# Antibody interface changes against a Rhodococcus anti-sigma factor antagonist

A methionine on one of the target's helices marked this site, with several heavy-chain side chains gathered around it. The target was an anti-sigma factor antagonist from Rhodococcus, and the binder was an antibody Fv. All structures were modelled, and all binding effects were predicted from those models rather than measured.

Target: MSIDAVAAGFEVFEVTVTHVYDLTILSVSGELDLVTAPQLTESIDAVITEHTPAALIIDLTGVPFLASMGMTVLVRTCEYLGRSTRFAVVADGPRTSRPLTLMGLDDTFALYSDLGSAVAALAS

Starting Fv: VH: QVQLVQSGAEVKKPGSSVKVSCKASGYTFIFYIMNWVRQAPGQGLEWMGWIETLLGDPYYNPKFKGRVTITADKSTSTAYMELSSLRSEDTAVYYCARDDLFTPLDYWGQGTTVTVSS VL: DIVMTQSPDSLAVSLGERATINCRSSQSLLGRSGTYGLEWYQQKPGQPPKLLIYKASNRYSGVPDRFSGSGSGTDFTLTISSLQAEDVAVYYCFHNLNPPRTFGGGTKVEIK

This is the structural model for those sequences.
Amino acid sequence: MSIDAVAAGFEVFEVTVTHVYDLTILSVSGELDLVTAPQLTESIDAVITEHTPAALIIDLTGVPFLASMGMTVLVRTCEYLGRSTRFAVVADGPRTSRPLTLMGLDDTFALYSDLGSAVAALAS
Amino acid sequence: QVQLVQSGAEVKKPGSSVKVSCKASGYTFIFYIMNWVRQAPGQGLEWMGWIETLLGDPYYNPKFKGRVTITADKSTSTAYMELSSLRSEDTAVYYCARDDLFTPLDYWGQGTTVTVSS
Amino acid sequence: DIVMTQSPDSLAVSLGERATINCRSSQSLLGRSGTYGLEWYQQKPGQPPKLLIYKASNRYSGVPDRFSGSGSGTDFTLTISSLQAEDVAVYYCFHNLNPPRTFGGGTKVEIK
């Protein structure tokens, strides 16, 4: 039996950091839920502490499922950053962007369907 | 100023239920998680659970599974904790406390004394 | 569940002297980002607890610098470098690594 089926999102969950000038991109892969959301929060903490970016993008295109705690982390991050750091989320899947728009969270933070659009908007 | 104001003291009979409220002000309610913690007389602190106020999605300490219900009303910025099938050992002070992104339980309500007398 | 064990249960310290409180967790509190999910709370009689230290070593806003937190892995320490009269309280450690969250049993600090 392959161990890959046992890696039910937790063991394959990763956050990858990319810096482009003063813009930081957190690329998330794996399910974003109660179990994995703390890892995203810790990555955000590290970025803010080490780099103080002018803009932060959380790219969810690698996330197959966004649960309530994941959405809560995004909202809390937006609130924490306030006006000091520009913030956007990238999501294009039926289990990520659709829940966000159904909850009206695209009125709370900028939501883009692709990373290029988010980068273009926040780099200006 | 951040404030968490809880409902008043309650005296209850065994087998009944109690519902404690916690009204938040001075911040945007849905951006913070609300926790419930209790403390029996002369004892330590016990975490009961939380609610993600954005979606009203609770998590319960398994110790209380089946007896505790945590809810939130976004329109009034108020969290609630209901404990059912009360026993004398449920006599305690019940606190609400909020989580900031990086600082858990950073502000606490004043506490609500619940007395369960046989 | 992560069990949090504090020692001592009570501690008497002369004014101006150092008070040291220990907390041990049943498993490592290290998060994936390299920080610890460990907090310290102070509770004075008749009052709700107050946050003192978060992530093992960071003082919360408004907490006097005589309070410091240290430790790693499973072993953590709260130090009050020069005990003041207003520091008479019960101190609790707490983990927030993952739910369910648990507190230590508390340490009562008194003036000798």

Numbering runs sequentially along each chain, and antibody residues are labelled heavy or light. Each mutant was made from, and compared with, the parent, meaning the best design up to that point.

## 1. Light Pro99Ile

Light Pro99, in CDR-L3, had no consistent contact with the target. The change to isoleucine was predicted to be unfavorable for binding.

The isoleucine only grazed target Leu34. Heavy Asp100 gained a salt bridge to target Arg76, but heavy Leu101 lost its packing against target Thr41 and Arg76. Proline's rigidity may have helped hold the neighboring loops in place.

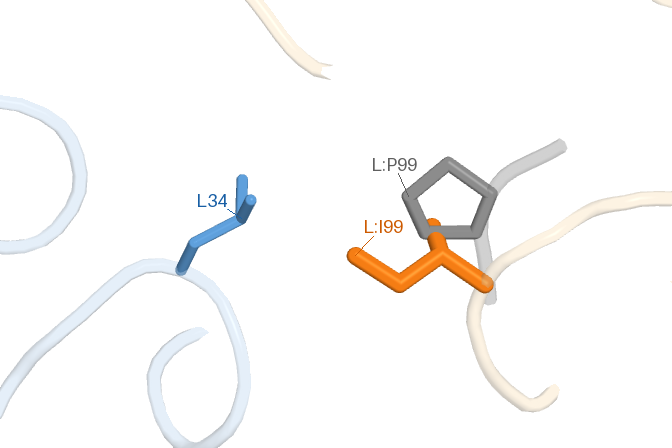
Light Pro99Ile near target Leu34, with the old side chain gray, the new one orange and target residues blue. In every panel, a dashed line is a polar contact in that particular model; the text follows the consensus of the predictions, so the two can differ.

## 2. Heavy Ile33His

Heavy Ile33, in CDR-H1, lay against target Met69 and Thr72. The histidine mutant was predicted to be a far weaker binder than the parent.

It could not be placed reliably on the target. A polar ring was probably a poor substitute for a branched hydrocarbon beside the methionine.

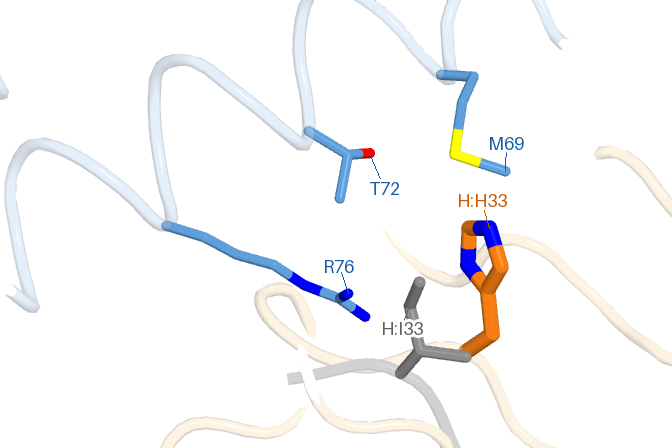
Heavy Ile33His with target Met69, Thr72 and Arg76.

## 3. Heavy Phe102Asp

Heavy Phe102, in CDR-H3, rested on target Thr41, Asp45 and Tyr80. With aspartate there, modelled binding moved sharply downward.

No dependable complex emerged. The change removed a broad aromatic surface and would have put a negative charge near target Asp45, both plausible costs.

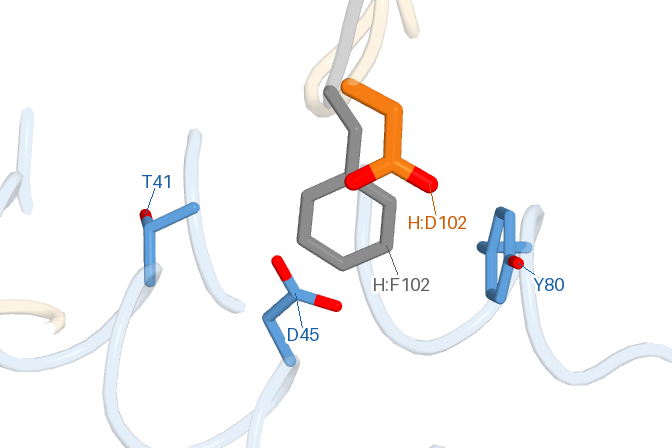
Heavy Phe102Asp laid onto the parent's pose, with target Thr41, Asp45 and Tyr80.

## 4. Light Gly31Leu

Light Gly31, in CDR-L1, only brushed target Glu42. Leucine at this position was computed to be favorable, and the mutant became the parent.

The new side chain packed against Glu42. Glutamate has a hydrocarbon stretch below its charged tip, which leucine could probably cover where glycine could not.

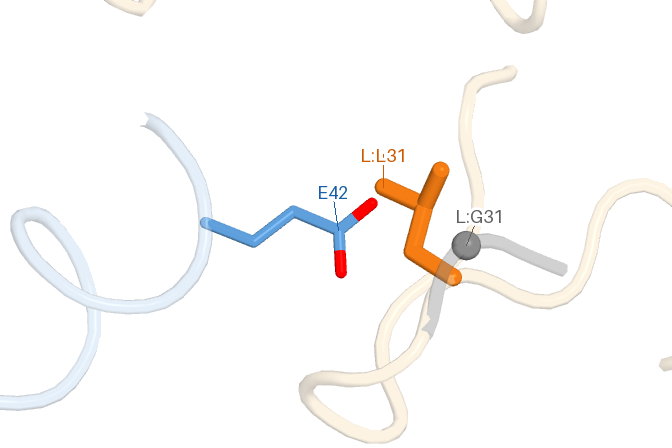
Light Gly31Leu with target Glu42.

## 5. Light Ser33Gly

Light Ser33, also in CDR-L1, sat against target Glu42. The glycine mutant was expected to bind more weakly than the parent, and was dropped.

Glycine kept no lasting contact with the target. In this parent, the serine's small contribution to packing apparently mattered.

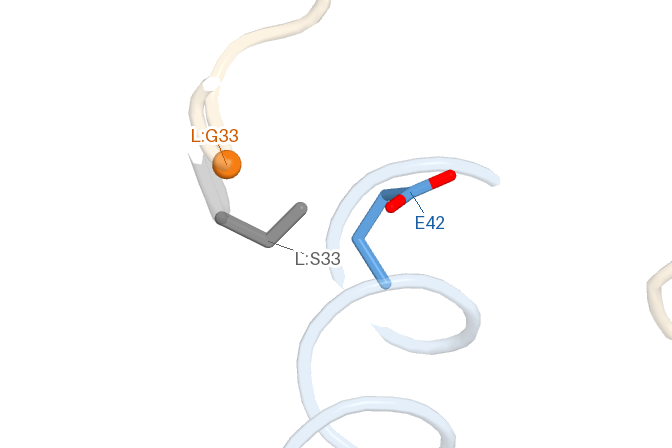
Light Ser33Gly with target Glu42.

## 6. Heavy Tyr59Ser and light Arg32Lys

Heavy Tyr59, in CDR-H2, leaned on target Leu34, while light Arg32, in CDR-L1, packed against and hydrogen-bonded to target Gln39. After both changes, predicted binding fell steeply.

The model found no convincing placement. Serine gave up an aromatic ring, and lysine kept the charge without arginine's flat, hydrogen-bonding head. Either or both could have been responsible.

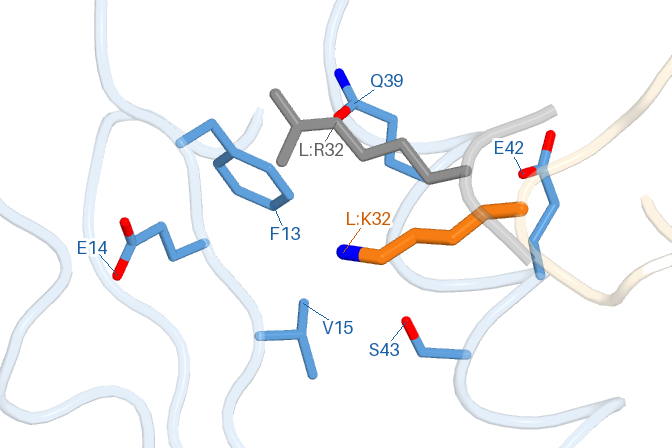
Light Arg32Lys with target Phe13, Glu14, Val15, Gln39, Glu42 and Ser43.

## 7. Heavy Glu52Ile

Heavy Glu52, in CDR-H2, hydrogen-bonded to target Ser68 and the backbone of Met69, and also packed on that methionine. The predicted effect of isoleucine was favorable, and the change was carried forward.

Isoleucine packed against both target residues. Heavy Tyr32 also engaged target Arg76 and heavy Leu54 reached target Met103, although heavy Leu101 lost target Thr41 and Tyr80. The glutamate's hydrogen bonds may not have repaid the cost of shielding its charge from water in such nonpolar surroundings.

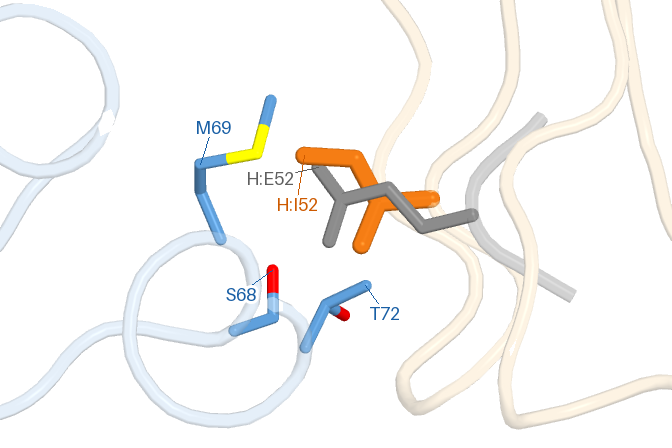
Heavy Glu52Ile with target Ser68, Met69 and Thr72.

## 8. Light Leu31Asp

Light Leu31 lay against target Glu42. As a variant of the parent, the aspartate mutant was a much weaker binder in the prediction.

Its position on the target was uncertain. Lost packing and repulsion from Glu42 were the likely causes, consistent with leucine's earlier advantage over glycine.

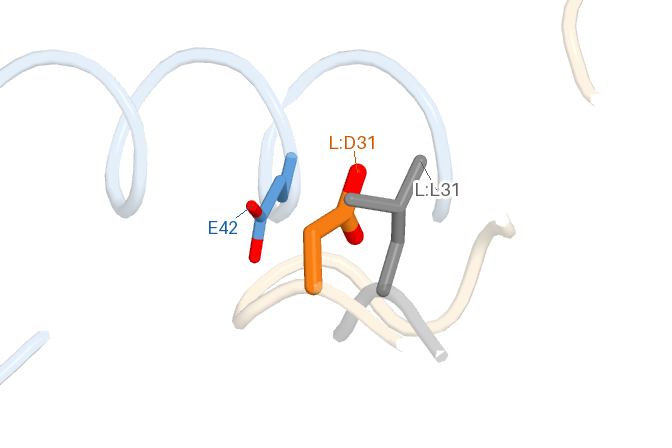
Light Leu31Asp laid onto the parent's pose, with target Glu42.

## 9. Heavy Tyr59Met and heavy Phe102Leu

Heavy Tyr59 touched target Leu34, and heavy Phe102 by now spanned target Thr41, Ile44, Asp45, Arg76 and Tyr80. Per the model, binding moved downward after the paired changes.

The antibody shifted on the target. The methionine found no stable partner, the leucine settled on target Pro38, Thr41 and Glu42, and heavy Tyr32 lost target Arg76. Leucine may have been too small to fill the phenylalanine's place, but the two changes could not be separated.

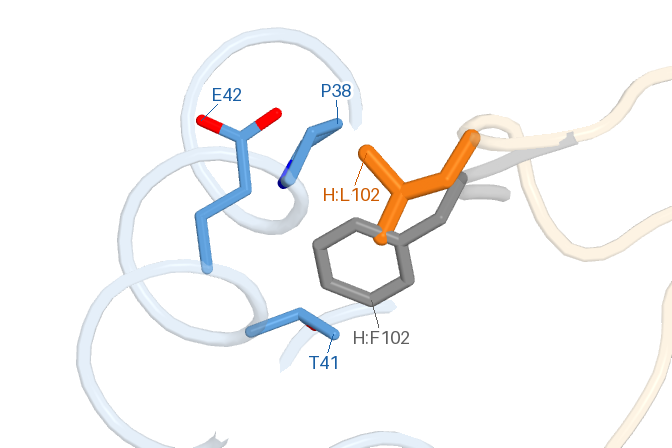
Heavy Phe102Leu with target Pro38, Thr41 and Glu42, the parent laid onto the new pose.

## 10. Heavy Phe31Leu

Heavy Phe31, in CDR-H1, covered target Val75, Glu79 and Thr108. The change to leucine was predicted to be strongly unfavorable.

No trustworthy binding geometry was found. Since leucine is also hydrophobic, the ring's size and flat shape were probably what this patch required.

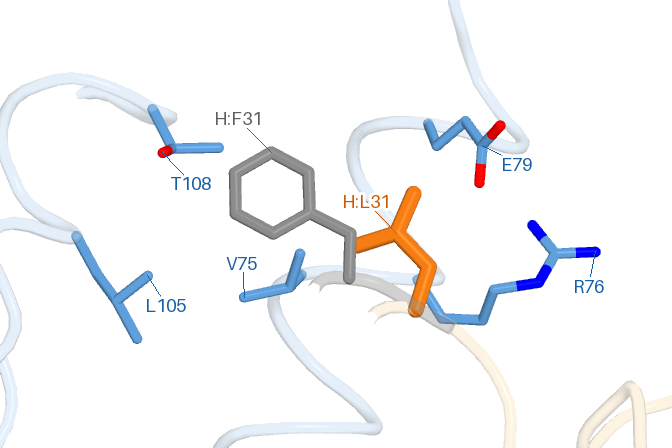
Heavy Phe31Leu with target Val75, Arg76, Glu79, Leu105 and Thr108.

## 11. Light Ser33Gly

In the parent that now carried heavy Ile52, light Ser33 only skimmed target Glu42 and Ala46. The glycine mutant was predicted to bind about as well, and the parent was retained.

Glycine still grazed Glu42. Light Leu31 and Arg32 gained packing on target Pro38 and Glu14 respectively, while the arginine lost a hydrogen bond to target Gln39. The serine probably had less to lose here than in mutant 5, so the same change could have different effects in different parents.

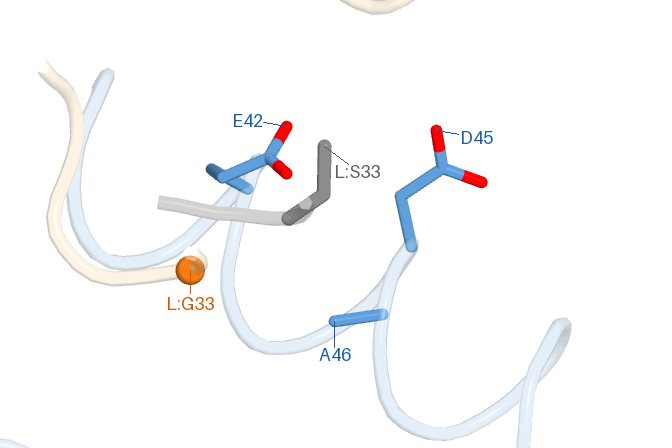
Light Ser33Gly with target Glu42, Asp45 and Ala46.

## 12. Light Thr35Ser

Light Thr35, in CDR-L1, had no persistent target contact. With serine, computed binding moved neither clearly up nor down, and threonine stayed.

Serine made only a glancing contact with target Glu42. The missing methyl group seemed to matter little in this parent.

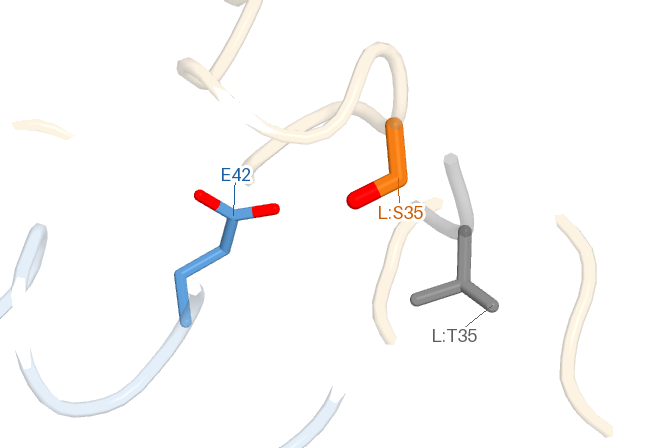
Light Thr35Ser with target Glu42.

## 13. Light Lys55Arg

Light Lys55, in CDR-L2, formed a salt bridge with target Asp45. Arginine was modelled as unfavorable and was not kept.

It formed the same salt bridge, so the contacts did not explain the decline.

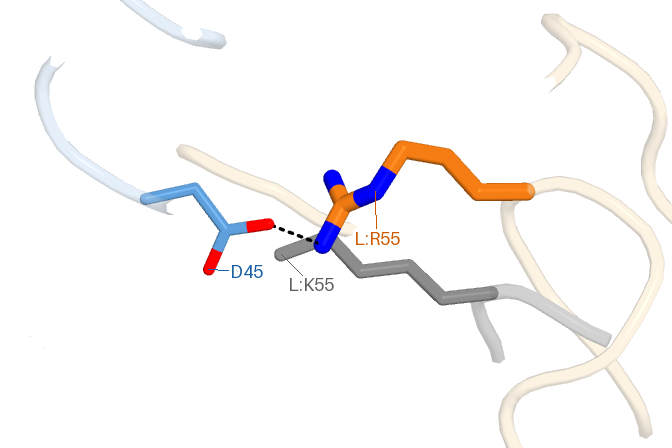
Light Lys55Arg with target Asp45.

## 14. Heavy Thr53Ile and light Gly37Leu

Neither heavy Thr53, in CDR-H2, nor light Gly37, in CDR-L1, touched the target consistently. The double mutant was predicted to be a stronger binder than the parent, and both changes were kept.

The isoleucine still made no regular contact, and the leucine just reached target Pro38 and Glu42. Elsewhere, heavy Thr28 hydrogen-bonded to target Glu79, heavy Leu55 packed on target Met71, and light Leu31 on target Pro38. Heavy Trp50 and Tyr59 lost target Leu34, and light Arg32 lost a hydrogen bond to target Gln39. The benefit may have come indirectly, through loop positioning, and could not be credited to either change alone.

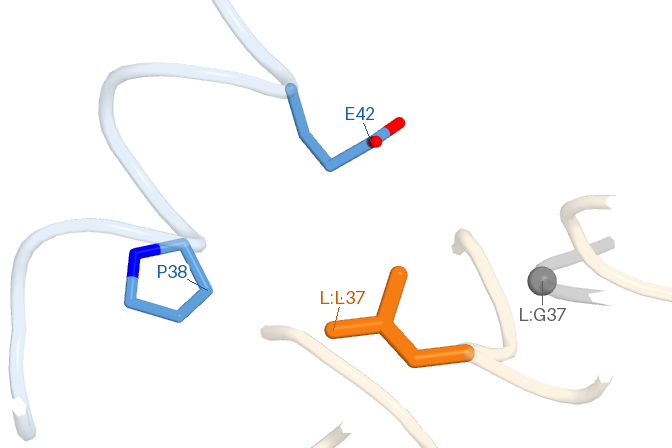
Light Gly37Leu with target Pro38 and Glu42.

## The resulting design

Mutant 14 was the best overall, carrying heavy Glu52Ile and Thr53Ile with light Gly31Leu and Gly37Leu. Its interface was confidently modelled, and its predicted binding was far better than that of the starting Fv.

Final Fv: VH: QVQLVQSGAEVKKPGSSVKVSCKASGYTFIFYIMNWVRQAPGQGLEWMGWIIILLGDPYYNPKFKGRVTITADKSTSTAYMELSSLRSEDTAVYYCARDDLFTPLDYWGQGTTVTVSS VL: DIVMTQSPDSLAVSLGERATINCRSSQSLLLRSGTYLLEWYQQKPGQPPKLLIYKASNRYSGVPDRFSGSGSGTDFTLTISSLQAEDVAVYYCFHNLNPPRTFGGGTKVEIK

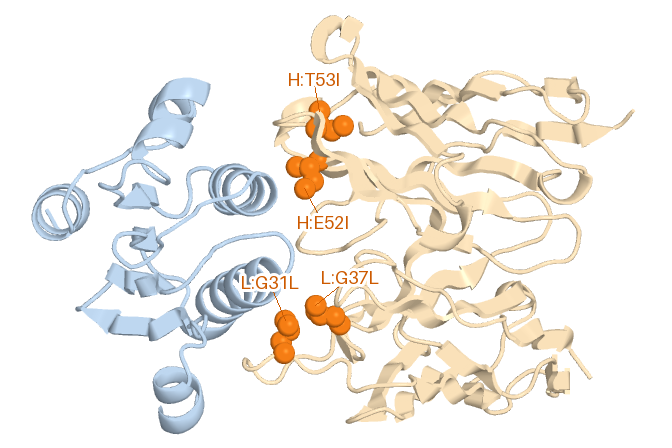
The whole final complex, with the target pale blue, the antibody pale orange and side chains that differ from the start as orange spheres.

## What the predictions favored

Around target Met69, Met71, Met103 and Leu105, the predictions favored nonpolar cover, supplied by heavy Ile33, Trp50, Ile52, Leu54 and Leu55. Aromatic rings were preferred at heavy Phe31, over target Val75, Glu79 and Thr108, and at heavy Phe102, between target Thr41 and Tyr80. Target Arg76 was held by heavy Tyr32 and Asp100, though neither was varied.

The light chain faced an acidic stretch, where the best design placed Leu31 against target Glu42, Lys55 at target Glu42 and Asp45, and Arg32 at target Glu14.

The predictions argued against aspartate at light 31 or heavy 102, and against histidine at heavy 33 or glutamate at heavy 52, beside target Met69. They also favored keeping light Pro99, and warned against assuming that similar side chains are interchangeable: both heavy Phe31Leu and light Lys55Arg reduced modelled binding.